Shaping a minibinder against a bacterial thioesterase

A phenylalanine near the end of a beta strand is the landmark of this site, with a second phenylalanine and a leucine close by and polar loops at the edges. The target is a thioesterase superfamily protein from Coriobacteriia, possibly just one domain of it, and the binder has three helices and 63 residues. Every structure and binding outcome here is computed, and none is measured.

Target sequence: MTELSPKLIEGLMRNVPPLPDLEGRIEVRASDPGSVRYTIDVPESLSNYRGTVHGGTISLLLEIAAGMATYAHGVGNVALANATNFIRAVGVQRLNVSASTSHKGRSTAVVHCSIETEEGKLVAEATYTMFLFGPLDQQG

Starting binder: SDDAAVLRSYSPEQQARMLAIIEELLEMLEAQVKNNGDNSPNAKEAIRKAEDFIEEIKEVMAQ

A model of the two together, with the target as the first chain:
Amino acid sequence: MTELSPKLIEGLMRNVPPLPDLEGRIEVRASDPGSVRYTIDVPESLSNYRGTVHGGTISLLLEIAAGMATYAHGVGNVALANATNFIRAVGVQRLNVSASTSHKGRSTAVVHCSIETEEGKLVAEATYTMFLFGPLDQQG
Amino acid sequence: SDDAAVLRSYSPEQQARMLAIIEELLEMLEAQVKNNGDNSPNAKEAIRKAEDFIEEIKEVMAQ
């Protein structure tokens, strides 16, 4: 079990785009090499007119998790492809987003991602294929 | 290789899209080195890996 240091959290959070609607809402809860779990308090602004969270938001949360899980291997990465299934429509609430690496090669990784409610109901799942290009230099 | 097996599991259209993604990544990495003078080992490694992966995609696509 890897302890979540502030430095590790800072690195993982770089995978979160600087969108106002996400500010202060994502919290990393666990990470090991190749895996991550985070929570998000989804704001009402990311819901459609019917009060359900947009599919585009769901897709963004899954990709963030894929990037975090891959970053947790210690490598820079970019998504190449995904297959996403939307399972359950949900309103604004806290969601658990998880990712784990199912296969890692020299320059690719396959990462399984999921989103669940706090009650454990599956909201969405995806498989991501990632390209791995080594640690990124930190540029200020 | 494991990477080639992953690539072969995708359609030719998907492979071409992957190629385009990595080619654009390579351009961005090269521009960062040129514009900022970034000669770090990590910057060089990223460029090398992108170049190698581009060739691997092209080899898979040629089959």

Below, residues numbered up to 63 are the binder's, and all higher numbers are the target's. The landmark is Phe133, and its companions are Phe131 and Leu80. At the start, the binder covers this patch with Met18, Ile21, Ile22 and Leu25 from helix 2 and Ala46, Lys49 and Phe53 from helix 3. Asp3, on helix 1, hydrogen-bonds to Ser107 and Thr108. Each step makes several swaps in the working design, the best so far, so its outcome belongs to the whole set.

We begin with mutant Leu25Ile/Lys49Ala; predicted binding is sharply diminished. No reliable complex emerges, so only the old contacts can guide us. Leu25 lies against both phenylalanines, and Lys49 touches Phe133 while hydrogen-bonding to the backbone of Arg106 and Leu132. Alanine cannot make those bonds, and isoleucine's earlier branch may fit the rings less well.

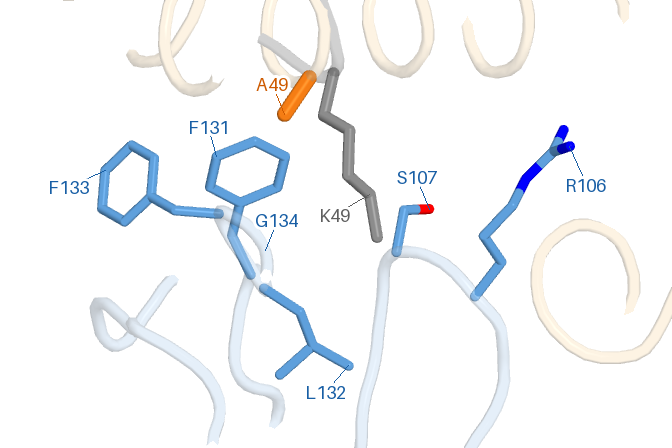
Lys49Ala near the target's Arg106, Leu132 and Phe133, with the old side chain gray, the new one orange and target residues blue. Here and below, any dashes link polar atoms that lie close in one sampled model; the text follows the consensus of the predictions, so the two can differ.

The Ile22Val/Ala46Arg variant's predicted engagement with the target intensifies. Val22 keeps Phe131 but lets go of Leu80. Where Ala46 only touched Phe133, arginine also runs past Gly134, hydrogen-bonds to the Pro135 backbone and forms a salt bridge with Asp137. Pairing a long positive side chain with that acidic loop plausibly explains the gain. Both swaps enter the working design.

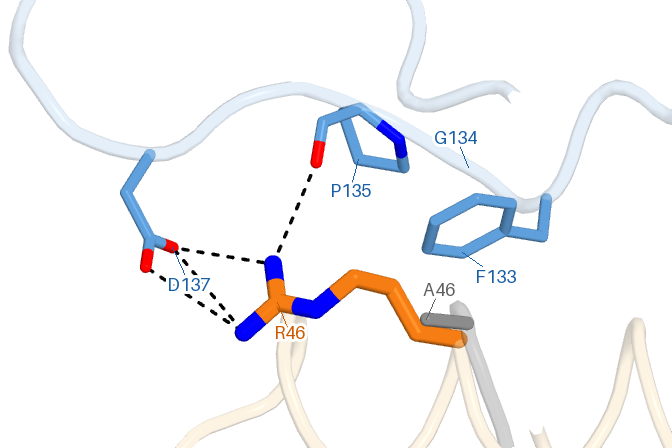
Ala46Arg with the target's Phe133, Pro135 and Asp137.

Leu25Lys/Leu29Phe/Ala50Met/Phe53Tyr versus the working design: much weaker in prediction. Lys25 brings a charge to the hydrophobic patch and loses Phe131, while position 29, on helix 2, slips off Phe133. Met50 reaches both rings and Tyr53 hydrogen-bonds to Thr108, but these additions do not rescue the set.

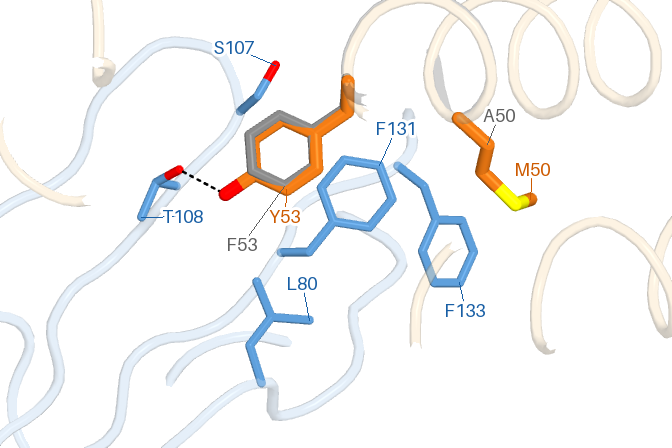
Phe53Tyr and Ala50Met with the target's Thr108, Phe131 and Phe133.

Here's the takeaway for Asp3Ala/Tyr10Lys/Ile21Val: modelled binding deteriorates badly. Asp3 hydrogen-bonds to the backbone from Arg106 to Thr108 and to the Thr108 side chain, whereas alanine merely grazes this stretch. Lys10, in the loop after helix 1, keeps tyrosine's bond to Thr129 but leaves Ala81, and Val21 falls short of Leu80.

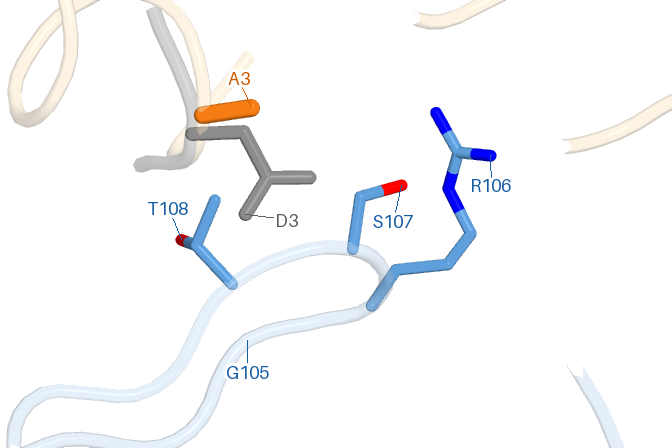
Asp3Ala with the target's Arg106, Ser107 and Thr108.

For mutant Asp3Gln/Arg46Lys/Lys49Phe, predicted binding is greatly diminished. The model cannot place this binder with any certainty. The swaps disturb the polar links to both the Arg106 and Asp137 loops: glutamine drops a charge, lysine lacks arginine's broad bonding head, and a phenyl ring cannot replace lysine's hydrogen bonds.

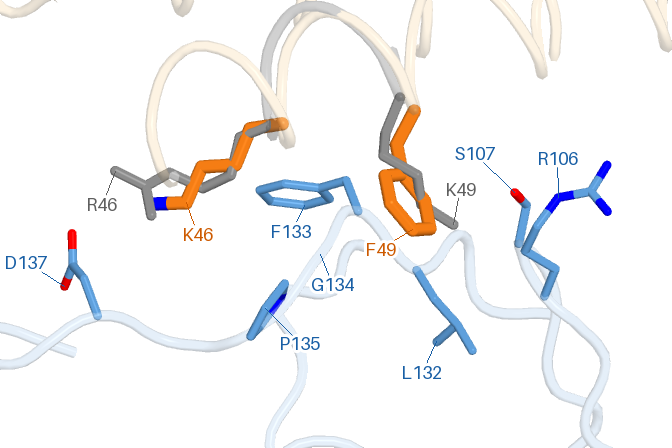
Lys49Phe and Arg46Lys with the target's Arg106, Phe133 and Asp137.

The Val22Leu/Lys49Glu variant's computed engagement fades severely. Leu22 regains Leu80, but Glu49 abandons Arg106, Ser107 and Phe133 for a bond to the Gly134 backbone. Lysine donates hydrogen bonds and glutamate accepts them, so the reversal probably forces a change of partners. Leu29 also loses Phe133.

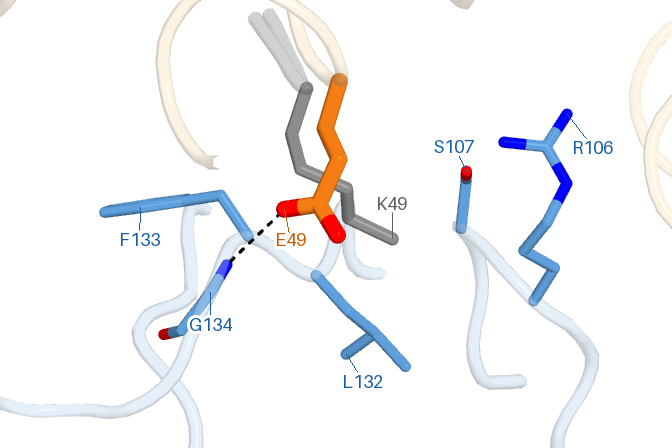
Lys49Glu with the target's Arg106, Ser107 and Gly134.

Against the working design, Glu24Ala/Leu29Phe/Asn35Val/Asn42Val is predicted to be stronger. Phe29 rests on Phe133, a contact it lacked in the variant carrying Lys25. Position 42, on helix 3, shifts from Pro135 to Asp137, while positions 24 and 35 stay off the target. Val6 gains Val110, but Arg46 loses its Pro135 bond. Ring-to-ring contact may help, though the contacts give no clear explanation. All these swaps carry forward.

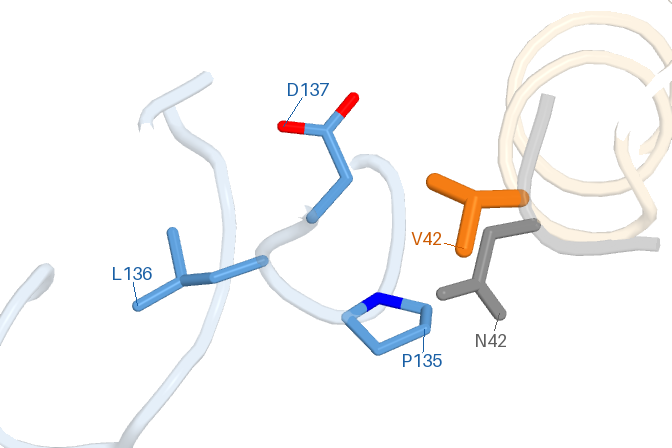
Asn42Val with the target's Pro135 and Asp137.

The takeaway for Ile21Val/Val22Phe/Leu25Ala/Ala50Asn is that predicted binding deteriorates steeply. No trustworthy arrangement is found. All the old side chains face Leu80 or the phenylalanines. Shrinking positions 21 and 25 may leave gaps, a ring at 22 may crowd Phe131, and Asn50 puts a polar group beside it.

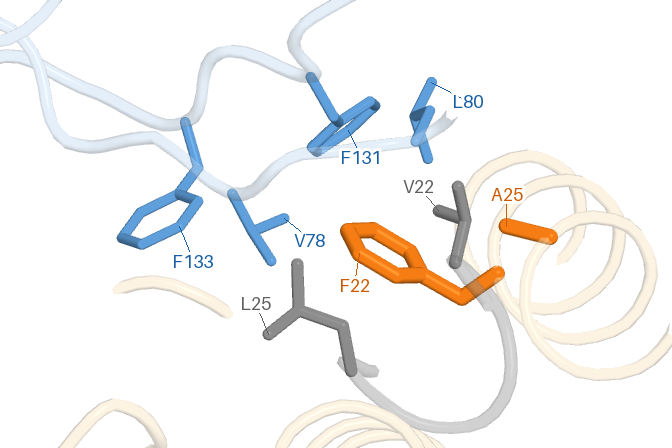
Val22Phe and Leu25Ala with the target's Leu80, Phe131 and Phe133.

Next is mutant Asp3Glu/Phe29Asn/Asp52Glu; modelled binding is heavily diminished. Glu3, Glu52 and the unchanged Glu56 all form salt bridges with Arg106. Yet the longer acid at 3 loses Thr108, and Asn29 leaves Phe133. Exposed salt bridges compete with water and seem poor payment for those close fits.

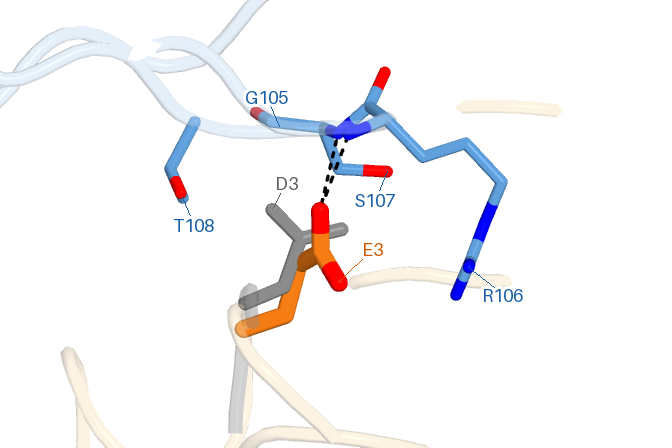
Asp3Glu with the target's Arg106, Ser107 and Thr108.

The Asp2Asn/Ile21Arg/Phe29Leu variant's predicted engagement fades. Asn2 touches His103 as aspartate does. Arg21 stays on Leu80 and adds a bond to the Ala79 backbone, but Met18 loses Leu80 and Leu29 only brushes Phe133. Thinner hydrophobic cover may account for the decline, which is milder than the earlier ones.

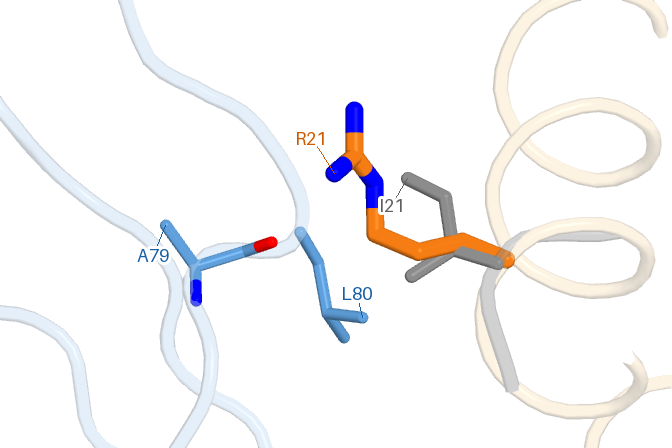
Ile21Arg with the target's Ala79 and Leu80.

Asp2Met/Asp3Asn/Arg46Lys/Asp52Ser versus the working design: far weaker, by computation. Met2 still meets His103, and position 52 remains off the target. Asn3 keeps the bond to the Thr108 side chain but none to the backbone, suggesting that aspartate's charge matters as well as its shape. Lys46 stays on Phe133 but, though positive, does not pair with Asp137.

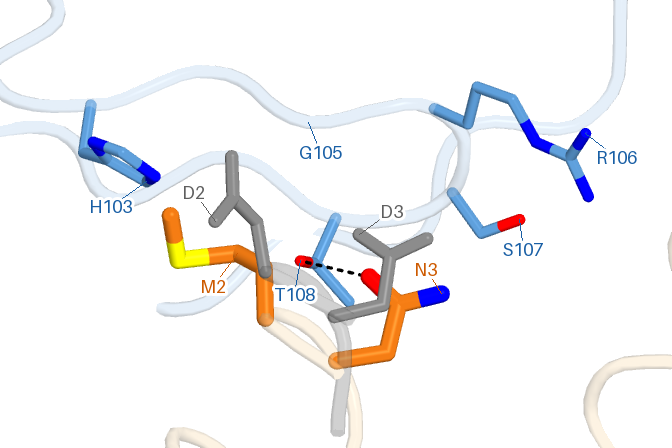
Asp3Asn and Asp2Met with the target's His103, Ser107 and Thr108.

Here's the takeaway for Leu25Ala/Phe53Ala: expected binding deteriorates drastically. The complex can no longer be modelled convincingly. Leu25 spans both phenylalanines, and Phe53 links Leu80 and Phe131 to Ser107 and Thr108. Cutting both to methyl groups presumably hollows out the center of the interface.

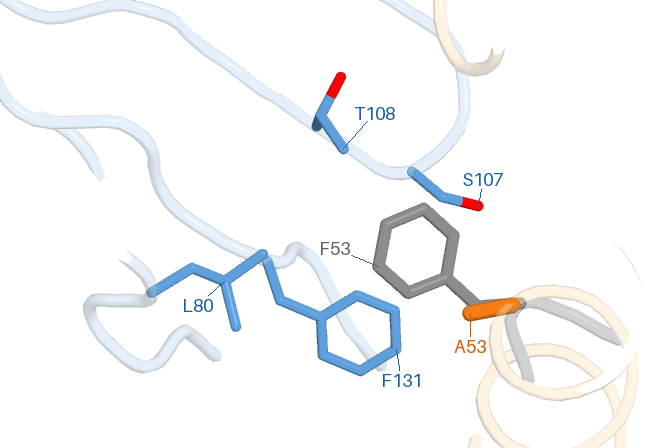
Phe53Ala with the target's Leu80, Thr108 and Phe131.

In mutant Val22Met/Phe29Ser/Phe53Met, predicted binding is strongly diminished. Met22 gains Leu80, but Met53 loses it, Ser29 leaves Phe133, and Ala50 comes away from Phe131. A flexible chain and a small polar group appear to be poor substitutes for broad, rigid rings.

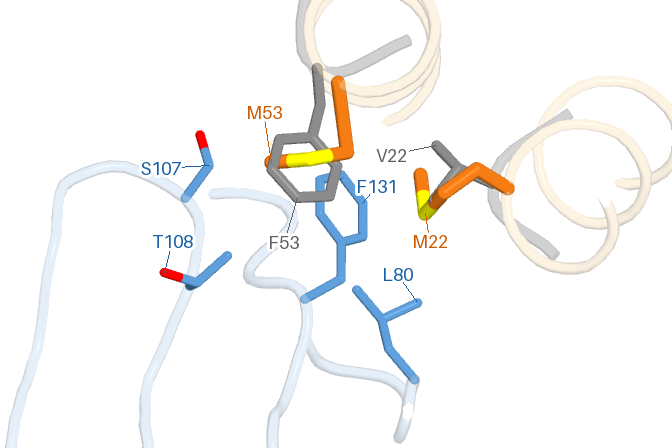
Phe53Met and Val22Met with the target's Leu80 and Phe131.

The Val6Asn/Lys49Val/Ala50Val variant's modelled engagement falls a long way. On helix 1, Asn6 trades hydrophobic contact with Val110 for a bond to Thr108. Val49 still touches Phe133 but cannot bond to Arg106 or Ser107, and Val50 keeps alanine's partner, Phe131. Beta-branched valines may also unsettle helix 3.

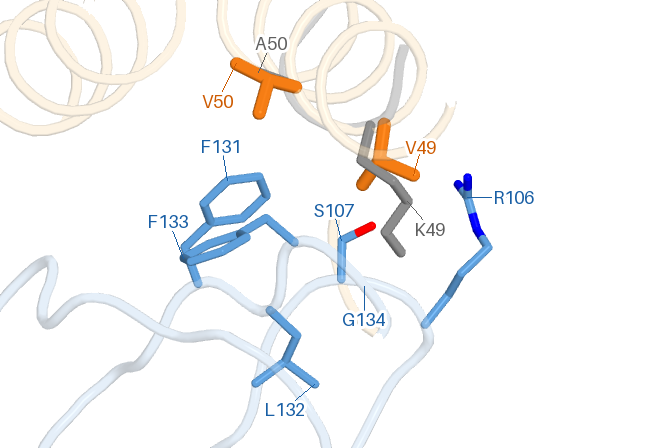
Lys49Val and Ala50Val with the target's Arg106, Phe131 and Phe133.

Compared with the working design, Tyr10Leu/Met18Ala/Lys49Arg is stronger in prediction. Arg49 keeps the Arg106 backbone bond and, while losing Ser107, lies against both phenylalanines. Its flat head may suit the rings enough to offset the nearby positive charge of Arg106. Leu10 keeps Ala81 but releases Thr129, and Ala18 still touches Leu80. Gln14 now reaches Ala81 and Val6 reaches Thr108, perhaps because smaller neighbors leave room, although Asp3 loses its Arg106 bond. These swaps join the working design.

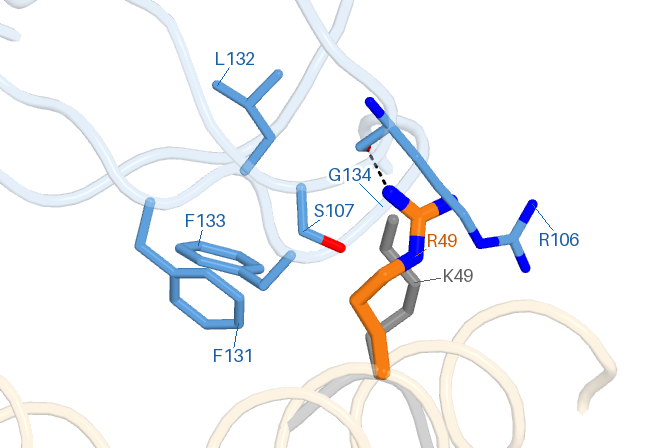
Lys49Arg with the target's Arg106, Phe131 and Phe133.

The takeaway for Glu27Gly/Lys44Leu/Glu51Arg is that predicted binding holds about steady. None of these positions on helices 2 and 3 has a lasting hold on the target before or after, which probably explains the tolerance. Arg49 slips off Phe131, and the swaps are not kept.

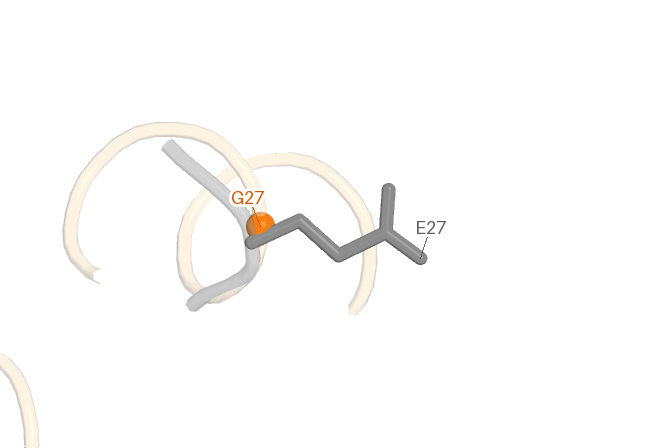
Glu27Gly, with no target residue near enough to draw.

With mutant Leu10His/Glu13Ala/Phe29Asn/Ala50Ser, computed binding is greatly diminished. His10 bonds to Thr129, but it and Gln14 both lose Ala81. Position 13 stays clear of the target, Ser50 only skims the rings, and Asn29 again vacates Phe133. Arg49 also loses Phe131. Polar groups replacing hydrophobic ones are the likely cost.

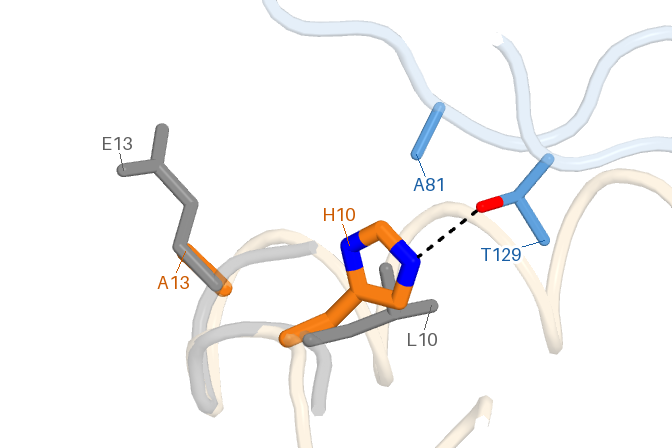
Leu10His and Glu13Ala with the target's Ala81 and Thr129.

The Asp2Pro/Ile21Met/Glu45Ala/Phe53Tyr variant's predicted engagement fades sharply. Pro2 scarcely reaches His103, Met21 keeps Leu80 but loses Val78, and Ala45 gives up faint contacts with Arg106 and Pro135. Tyr53 again bonds to Thr108, and Arg49 gains a bond to the Leu132 backbone. These modest shifts do not readily explain so large a drop.

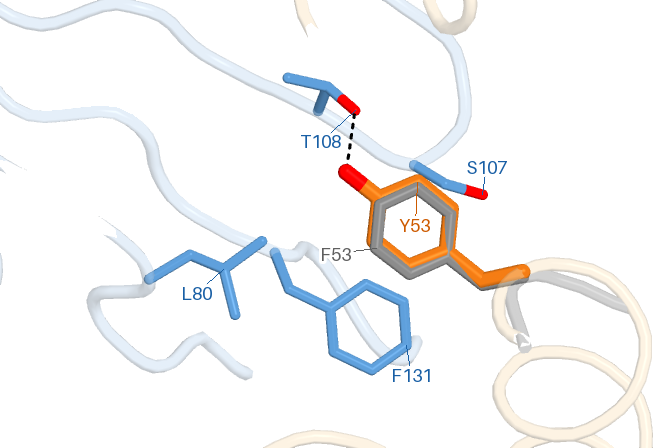
Phe53Tyr with the target's Leu80, Thr108 and Phe131.

Ile21Val/Arg48Ser/Arg49Glu/Phe53His versus the working design: predicted to be much weaker. Val21 keeps its partners, and Ser48 removes a positive charge near Arg106. But Glu49 again turns to Gly134, leaving both rings, His53 loses Leu80 and Thr108, and Arg46 parts from Asp137. Any relief from charge repulsion seems outweighed.

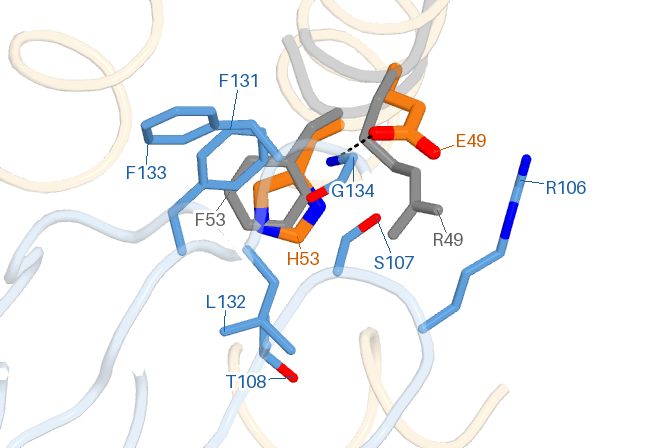
Arg49Glu and Phe53His with the target's Arg106, Phe131 and Gly134.

The best design overall carries Tyr10Leu/Met18Ala/Ile22Val/Glu24Ala/Leu29Phe/Asn35Val/Asn42Val/Ala46Arg/Lys49Arg. Its interface is modelled with confidence, and it is predicted to bind far better than the start.

Final binder: SDDAAVLRSLSPEQQARALAIVEALLEMFEAQVKVNGDNSPVAKERIRRAEDFIEEIKEVMAQ

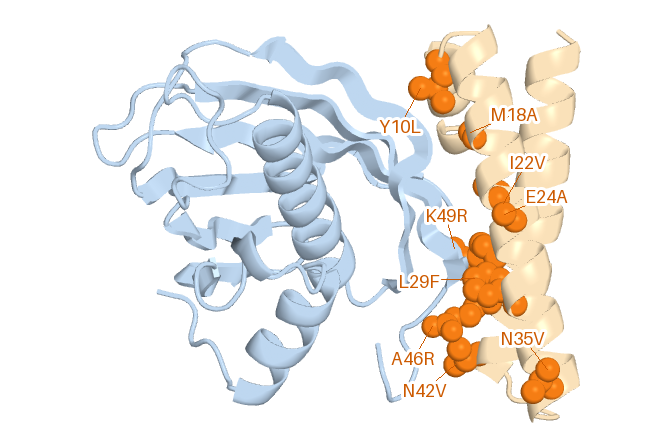
The final complex, with the target pale blue, the binder pale orange and side chains that differ from the start as orange spheres.

The predictions favor close hydrophobic cover of the target's Leu80, Phe131 and Phe133: isoleucine at binder position 21, valine at 22, leucine at 25, and phenylalanine at 29 and 53, with a small alanine at 50. Val6 and Leu10 extend that cover to Val110 and Ala81. At the edges, they favor a short acid at 3 for Ser107 and Thr108, arginine at 46 for Asp137, and a long positive side chain at 49, with arginine in the best design, to lie over the rings and bond to the Arg106 backbone.

They disfavor small or polar replacements at 25, 29 and 53, acidic or purely hydrophobic residues at 49, lysine at 46, and every alternative tried for Asp3. Since the swaps always come in groups, each preference is an inference. The broader pattern is that a new hydrogen bond or salt bridge is not predicted to pay when it comes at the expense of the hydrophobic center.